# Side-chain swaps in a nanobody against a putative acetyltransferase

The target is a putative bacterial acetyltransferase: MQTKISLVPLQDDDREQFIRDNQDAFNYGAMEEFGLRDNHFEEDGEIISRSTIEESIDHGIAYRIMLDNQPVGGLILKIDGSHGELEILFVSPHAHSKGIGYTAWCAVEELYPQVKVWQTVTPYFEKRNIHFYVNRCGFHIVEFYNAHRQ

The starting nanobody, numbered sequentially rather than by an antibody scheme: QVQLQESGGGLVQAGGSLRLSCAASGGTVILVVRGWFRQAPGKEREFVAASVWNTTSTYYADSVRGRFTISRDNAKNTVYLEMNSLKPEDTAVYYCAALTYFILSLRDRSIYDFWGQGTQVTVSS

A model of the two together, with the target as the first chain:
């Protein structure tokens, strides 16, 4: 009862806030990992661009992550038969220590049990993202990409 | 404003089959989880089955797994419960229920905000 994590399909009137929240969460992660300034931004001031998020929303399945009726994150998936891709997962900065990402991921796995293989790519090295995907969620690291090298 | 209307209950002999229907109307909100609960006389309302909008995911109570099948017709905004190999212990009032979100605790009756009036299923020996 202490946590009520739910997934709500992204609503039209939540689209703009979802995009902003996604950018804010990714920017927070970059600032915490690399300090006040770095050059990993796709656009001025944003780790992930609006157009990248919009493309994912339009070609994927987007959910708002809710905790007790408050939005605390979001995720975007692509499902193709028994193969699934986690395109985006973000948790608002104020909610990082509450296990929200892991619980939301468990909900995704329960929601799509036909998916046998899940794939994701993290666009930057953040210790929490690597620990989360590998150690908590059971992903295997296939490749590392560094934004300044390609 | 969302209203759920069950139909298809009745009397059937043990080993027989019934199909229950639950039509949803009266709202614009997406019903993400739609499911069935049942309540036998003197017992608490218990989870039977659920399906999730726009997925192939289905969930069953252990007591009905393999005998009951939940399905849906999105064009009619209707969820079905096909009950086969019925037993006298399946005798209960069956209730349709719905949520506007997905949550792992979907078997917990206390989280559902939308309920139908119920339809009686009686399985005779």
């Amino acid at each position: 009862m202490q946590t009520k994590i739910s997934l709500v399909p992204l609503q039209d009137d939540d689209r703009e806030q979802f995009i902003r929240d996604n950018q804010d969460a990714f920017n927070y992660g970059a600032m915490e990992e690399f300090g006040l300034r770095d050059n990993h931004f796709e656009e001025d001031g944003e780790i992930i661009s609006r157009s990248t998020i919009e493309e994912s929303i339009d070609h994927g399945i987007a959910y708002r992550i809710m905790l007790d009726n408050q939005p605390v994150g979001g995720l975007i998936l692509k499902i193709d038969g028994s193969h699934g891709e986690l395109e985006i997962l973000f948790v608002s900065p104020h909610a990082h220590s509450k296990g929200i990402g892991y619980t939301a991921w468990c909900a995704v796995e329960e929601l799509y049990p036909q998916v046998k293989v899940w794939q994701t790519v993290t666009p930057y090295f953040e210790k929490r993202n690597i620990h989360f995907y590998v150690n908590r969620c059971g992903f295997h690291i296939v490749e590392f990409y560094n934004a300044h090298r390609q | 404003q969302v209203q759920l209307q069950e139909s298809g209950g009745g009397l059937v002999q043990a080993g027989g089959s019934l199909r229950l229907s639950c039509a949803a109307s009266g709202g614009t909100v997406i019903l993400v989880v739609r499911g069935w609960f049942r309540q036998a006389p003197g017992k608490e309302r218990e989870f039977v089955a659920a399906s999730v909008w726009n997925t192939t995911s289905t969930y069953y109570a252990d007591s009905v797994r393999g005998r009951f099948t939940i399905s849906r017709d999105n064009a009619k905004n209707t969820v079905y419960l096909e009950m086969n190999s019925l037993k006298p212990e399946d005798t209960a009032v069956y209730y349709c229920a719905a949520l506007t979100y997905f949550i792992l605790s979907l078997r917990d009756r206390s989280i559902y905000d939308f309920w139908g009036q119920g339809t009686q299923v009686t399985v005779s020996s």

Nothing here is measured: every structure and every effect on binding is a computed prediction.

## Val32Asn, Thr55Phe and Ile103Met

In the nanobody, Val32 (CDR1) touches target Pro9, Thr55 (CDR2) meets target Leu111 and Tyr112, and Ile103 (CDR3) lies along target Lys4, Ile5 and Ser6. Versus the running best, here the starting design, this candidate is probably a much weaker binder. It has no reliable placement, so no one swap can be blamed.

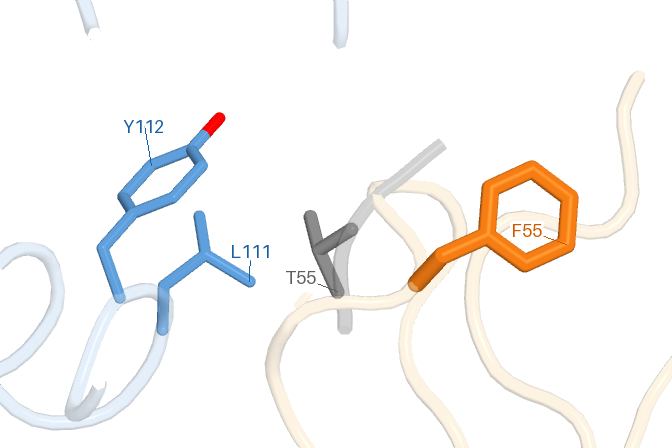
Thr55Phe overlaid on the earlier pose near target Leu111 and Tyr112, with the old side chain gray, the new orange and target residues blue. Dashes in these pictures mark polar contacts in a single prediction; the description keeps to bonds found in a majority of the models.

## Val52Thr

Val52 in CDR2 rests against Leu111 of a target helix. If Val52Thr is introduced, the predicted verdict is improvement, and the swap is kept. Threonine, similar in shape but more polar, makes the same contact, which leaves the gain unexplained.

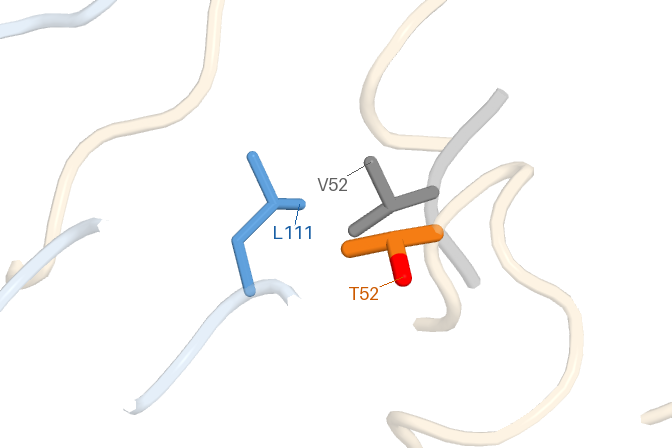
Val52Thr beside target Leu111.

## Ser57Arg, Leu104Lys and Ser105Gly

Ser57 in CDR2 hydrogen-bonds to the target backbone at Glu110 and Leu111 and touches Pro113. In CDR3, Leu104 meets target Ala107 and Glu110, while Ser105 has no regular partner. The trio yields a binder expected to grip far less firmly than the running best. Its position is uncertain; long, charged side chains may fit poorly against the helix.

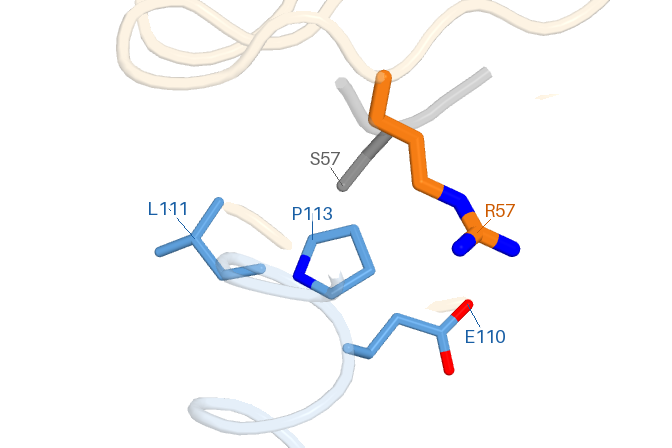
Ser57Arg with target Glu110, Leu111 and Pro113.

## Ile30Phe, Thr56Ile, Tyr101Arg and Phe102Leu

Ile30 in CDR1 makes no lasting contact, and Thr56 in CDR2 hydrogen-bonds to target Gln114. In CDR3, Tyr101 covers target Ser6 and Val8, while Phe102 pairs backbones with target Leu7 and presses against Ala107, Glu110 and Leu111. This candidate against the running best: far weaker, by prediction. No clear pose emerges, and losing two aromatic rings is one plausible cause.

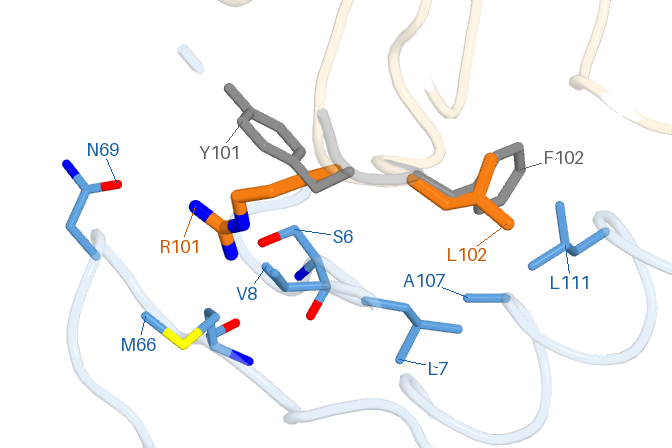
Phe102Leu and Tyr101Arg overlaid on the earlier pose near target Ser6, Leu7, Val8, Ala107 and Leu111.

## Asn54Phe and Ile103Val

Asn54 in CDR2 touches target Tyr112, and Ile103 follows target Lys4 to Ser6. Swapped into the running best, the pair sharply impairs predicted binding. With the pose unresolved, added bulk at 54 and lost surface at 103 are both suspects.

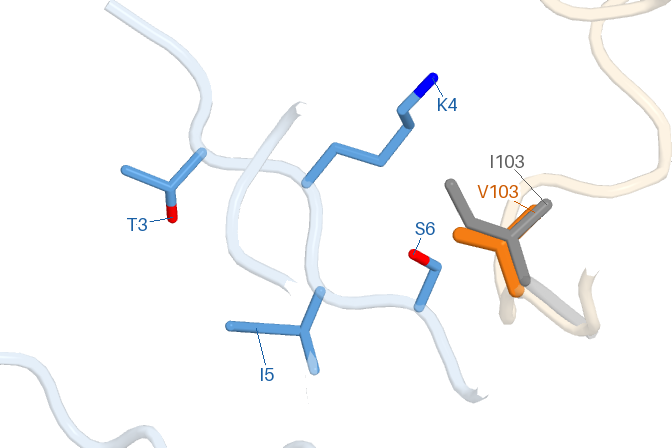
Ile103Val with target Lys4, Ile5 and Ser6.

## Ile103Thr

Here Ile103, alongside target Lys4 to Ser6, changes alone. Versus the running best, the Ile103Thr variant is probably the weaker binder. Threonine hydrogen-bonds to the backbone of target Ile5, apparently too little to repay the lost packing.

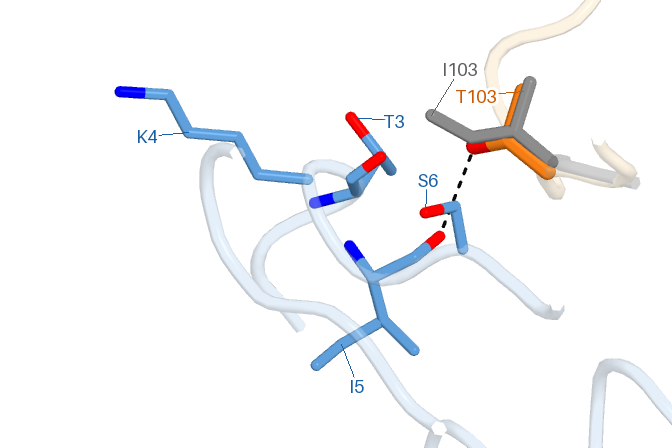
Ile103Thr with target Lys4, Ile5 and Ser6.

## Ile103Thr and Leu106Tyr

The same swap beside the target strand now comes with one at Leu106, a CDR3 residue without a steady partner. If both are introduced, the computed verdict is a large improvement, and both carry forward.

Thr103 bonds to the backbone of target Ile5 and touches Ser6, while Tyr106 lies against target Glu110 and hydrogen-bonds to it. Since Ile103Thr alone loses ground, the tyrosine makes the difference, probably because its ring and hydroxyl engage a glutamate that leucine does not.

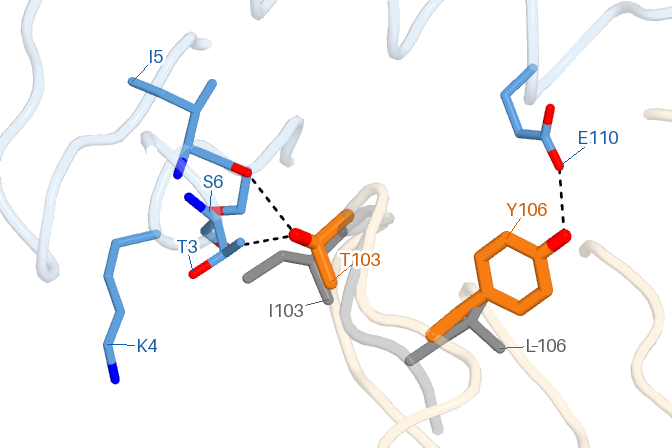
Ile103Thr and Leu106Tyr with target Ile5, Ser6 and Glu110.

## Ile30Phe, Thr52Val, Asn54Leu and Phe102Met

Ile30 is still unengaged, Thr52 touches target Leu111, and Asn54 now hydrogen-bonds to target Tyr63 and Tyr112. Phe102 bridges target Leu7 and the helix. These swaps yield a binder modelled to grip much less firmly than the running best. It cannot be placed with confidence; removing the Phe102 ring and undoing Val52Thr may both contribute.

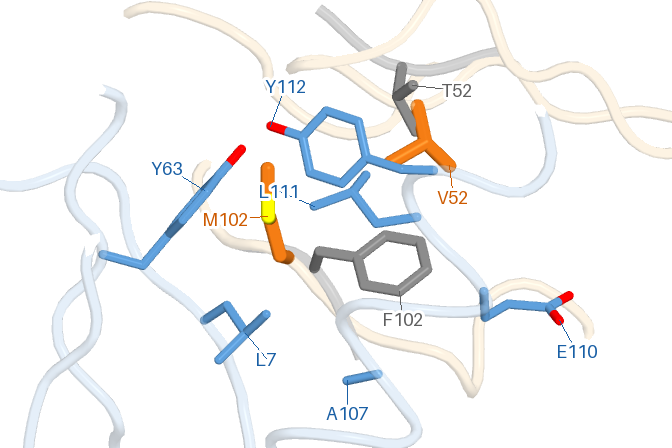
Phe102Met and Thr52Val overlaid on the earlier pose near target Leu7, Ala107 and Leu111.

## Phe102Tyr, Leu104Gly and Tyr106Val

All three nanobody residues touch target Glu110, with Leu104 also covering target Cys106 and Ala107. This candidate against the running best: predicted to be far weaker. The pose is undefined, but glycine and valine presumably strip away much of CDR3's hold on the helix.

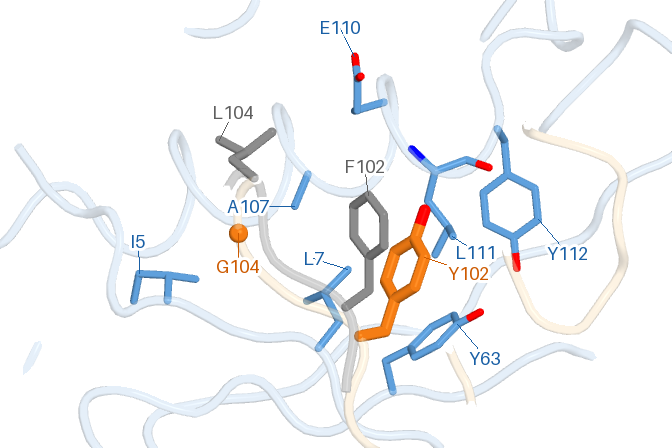
Phe102Tyr and Leu104Gly overlaid on the earlier pose near target Leu7, Ala107, Glu110 and Leu111.

## Thr55Ser, Tyr101Glu and Ser105Leu

Thr55 touches target Tyr112, Tyr101 rests on target Ser6, and Ser105 grazes target Thr3. Swapped into the running best, the three boost predicted binding and are retained.

Glu101 forms a salt bridge with target Lys4 and a hydrogen bond with Ser6, and Leu105 leans on that same lysine. Ser55 keeps the old contact and bonds to the backbone of target Leu111. The charge pairing is an attractive explanation, though no swap is tested alone.

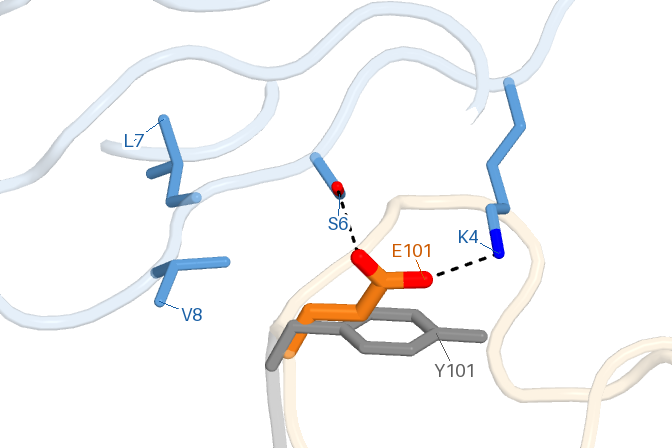
Tyr101Glu with target Lys4, Ser6 and Val8.

## Ile30Arg

Ile30 now just brushes Gln11 in a target loop. Versus the running best, the Ile30Arg variant is probably about as good a binder, and it is not adopted. The arginine finds no stable partner, so presumably little is gained or lost.

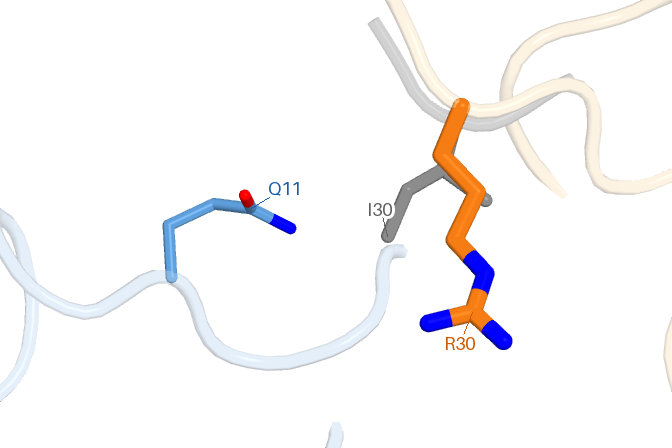
Ile30Arg near target Gln11.

## Phe102Glu

Phe102 shares a backbone hydrogen bond with target Leu7 and sits against Ala107, Glu110 and Leu111. If Phe102Glu is introduced, the predicted verdict is severe impairment. No dependable pose remains, probably because a carboxylate suits neither the nonpolar patch nor the neighboring target Glu110.

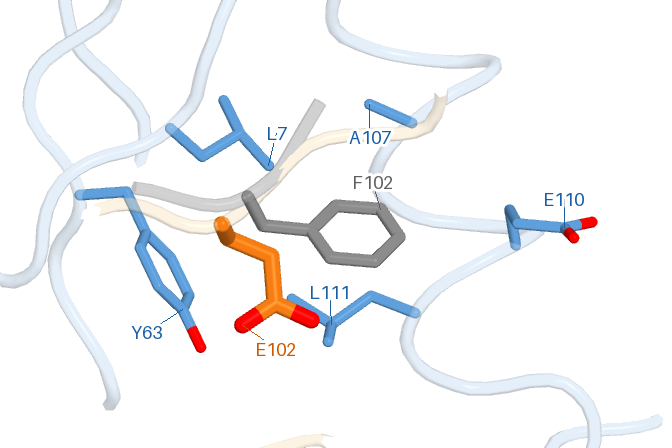
Phe102Glu overlaid on the earlier pose near target Leu7, Ala107, Glu110 and Leu111.

## Asn54Lys, Ser55Gly, Phe102His and Tyr106Arg

Asn54, Ser55, Phe102 and Tyr106 hydrogen-bond to target Tyr63, Leu111, Leu7 and Glu110, respectively. Replacing them yields a binder expected to hold far less firmly than the running best. Its contacts cannot be read reliably, though a more polar ring at 102 may be part of the trouble.

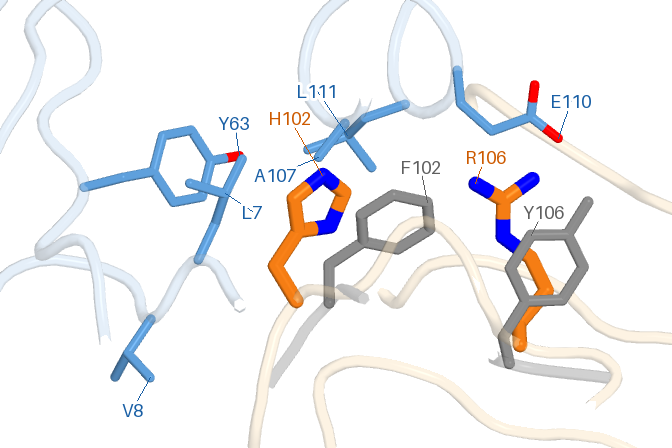
Phe102His and Tyr106Arg overlaid on the earlier pose near target Leu7, Glu110 and Leu111.

## Thr103Pro

Thr103 bonds to the backbone of target Ile5 and touches Ser6. Thr103Pro against the running best: computed to be much weaker, with no settled pose. Proline has neither a hydroxyl nor a backbone NH, and its ring may distort CDR3 where it follows the target strand.

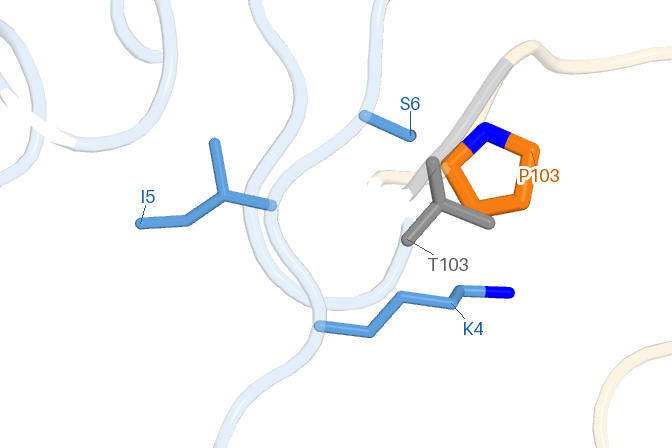
Thr103Pro overlaid on the earlier pose near target Lys4, Ile5 and Ser6.

## Ser57Met

Ser57 bonds to the backbone of target Leu111 and touches Pro113. Swapped into the running best, Ser57Met greatly impairs modelled binding. Methionine keeps the proline contact but loses the hydrogen bond, and it may be too long for this spot at the helix end.

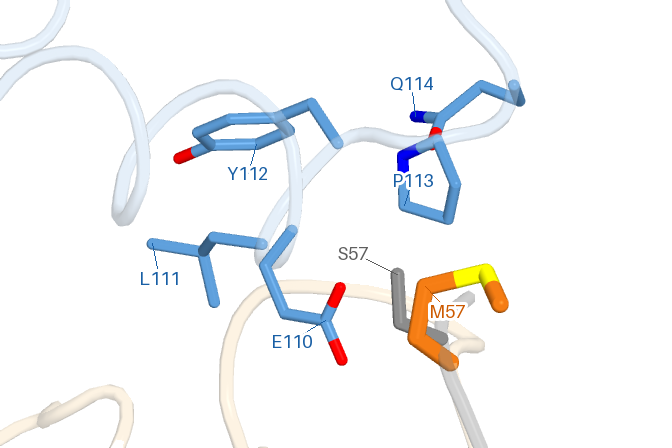
Ser57Met with target Glu110, Leu111 and Pro113.

## Val29Gly, Ile30Arg, Asn54Val and Ser57Ala

In CDR1, Val29 has no consistent contact and Ile30 skims target Gln11. Asn54 bonds to target Tyr63, and Ser57 to the backbone of target Leu111. Versus the running best, this candidate is probably the stronger binder, and all four swaps stay.

Arg30 now hydrogen-bonds to target Gln11 and forms a salt bridge with Asp13. Having done nothing alone, it seems to depend on its companions. Val54 nestles among target Pro9, Tyr63 and Leu111, a good nonpolar match. Nearby, Ser55 gains packing against target Leu111, while nanobody Trp53 lets go of target Pro9. Ala57 keeps only the contact with target Pro113, which suggests that methionine's problem is more its bulk than the missing hydrogen bond.

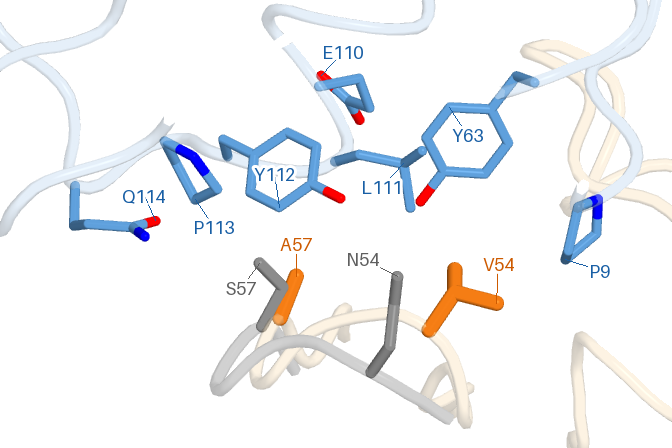
Ser57Ala and Asn54Val with target Pro9, Tyr63, Leu111 and Pro113.

## Ser55Gly, Phe102Ala and Ile111Leu

Ser55 engages target Leu111 and Tyr112, Phe102 spans the target's strand and helix, and the nanobody's own Ile111 in CDR3 touches target Lys4. If these swaps are introduced, the expected verdict is heavy impairment. The complex is poorly defined; a gap left by the Phe102 ring is a plausible but unisolated cause.

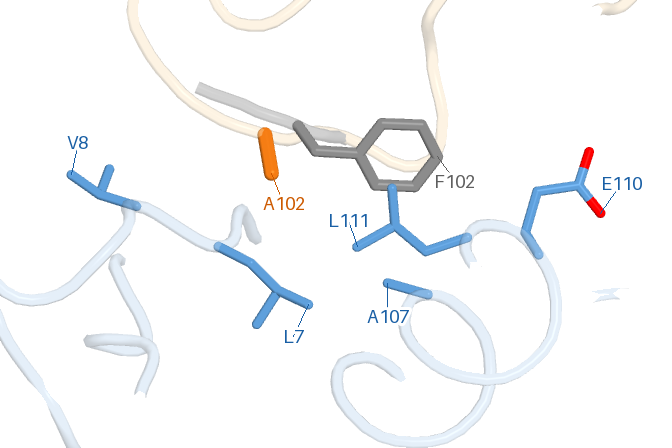
Phe102Ala overlaid on the earlier pose near target Leu7, Ala107 and Leu111.

## Val54Ile

Val54 contacts target Pro9, Tyr63 and Leu111. Val54Ile yields a binder predicted to grip about as firmly as the running best, so valine stays. Isoleucine touches the same residues, and its extra carbon apparently adds little.

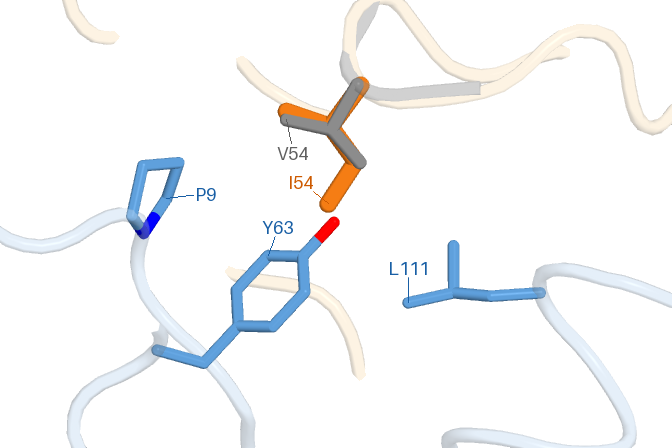
Val54Ile with target Pro9, Tyr63 and Leu111.

## What this target wants from a binder

The best design overall, predicted to bind far better than the start, carries Val29Gly, Ile30Arg, Val52Thr, Asn54Val, Thr55Ser, Ser57Ala, Tyr101Glu, Ile103Thr, Ser105Leu and Leu106Tyr.

Its sequence: QVQLQESGGGLVQAGGSLRLSCAASGGTGRLVVRGWFRQAPGKEREFVAASTWVSTATYYADSVRGRFTISRDNAKNTVYLEMNSLKPEDTAVYYCAALTEFTLLYRDRSIYDFWGQGTQVTVSS

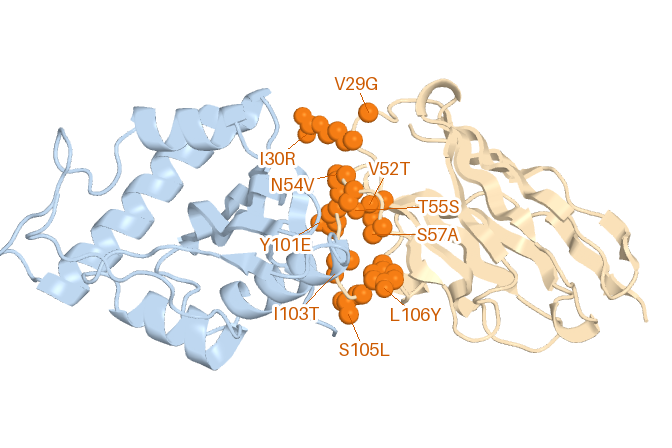
The final complex, with the target pale blue, the nanobody pale orange and side chains that differ from the start as orange spheres.

The predictions favor a CDR3 that holds both the target's first strand and its helix. Phe102 links the two, Leu104 supplies nonpolar surface against the helix, and Tyr106 offers a ring and a hydrogen bond to target Glu110. Along the strand, they favor acidic Glu101 and nonpolar Leu105 around target Lys4, with Thr103 bonding to the target backbone, provided Tyr106 accompanies it.

In CDR2, they favor compact residues around target Leu111 and Pro113: threonine at 52, valine or isoleucine at 54, serine at 55 and alanine or serine at 57. The unchanged Tyr59 bonds to the backbone of target Glu110. In CDR1, Val32 covers target Pro9, and Arg30 reaches target Asp13, though only alongside other swaps.

The predictions argue against long side chains at nanobody position 57, proline at 103 and a negative charge at 102. Every candidate that replaces Phe102 or Leu104 fares far worse, and although only Phe102Glu is tested alone, both residues are best left in place.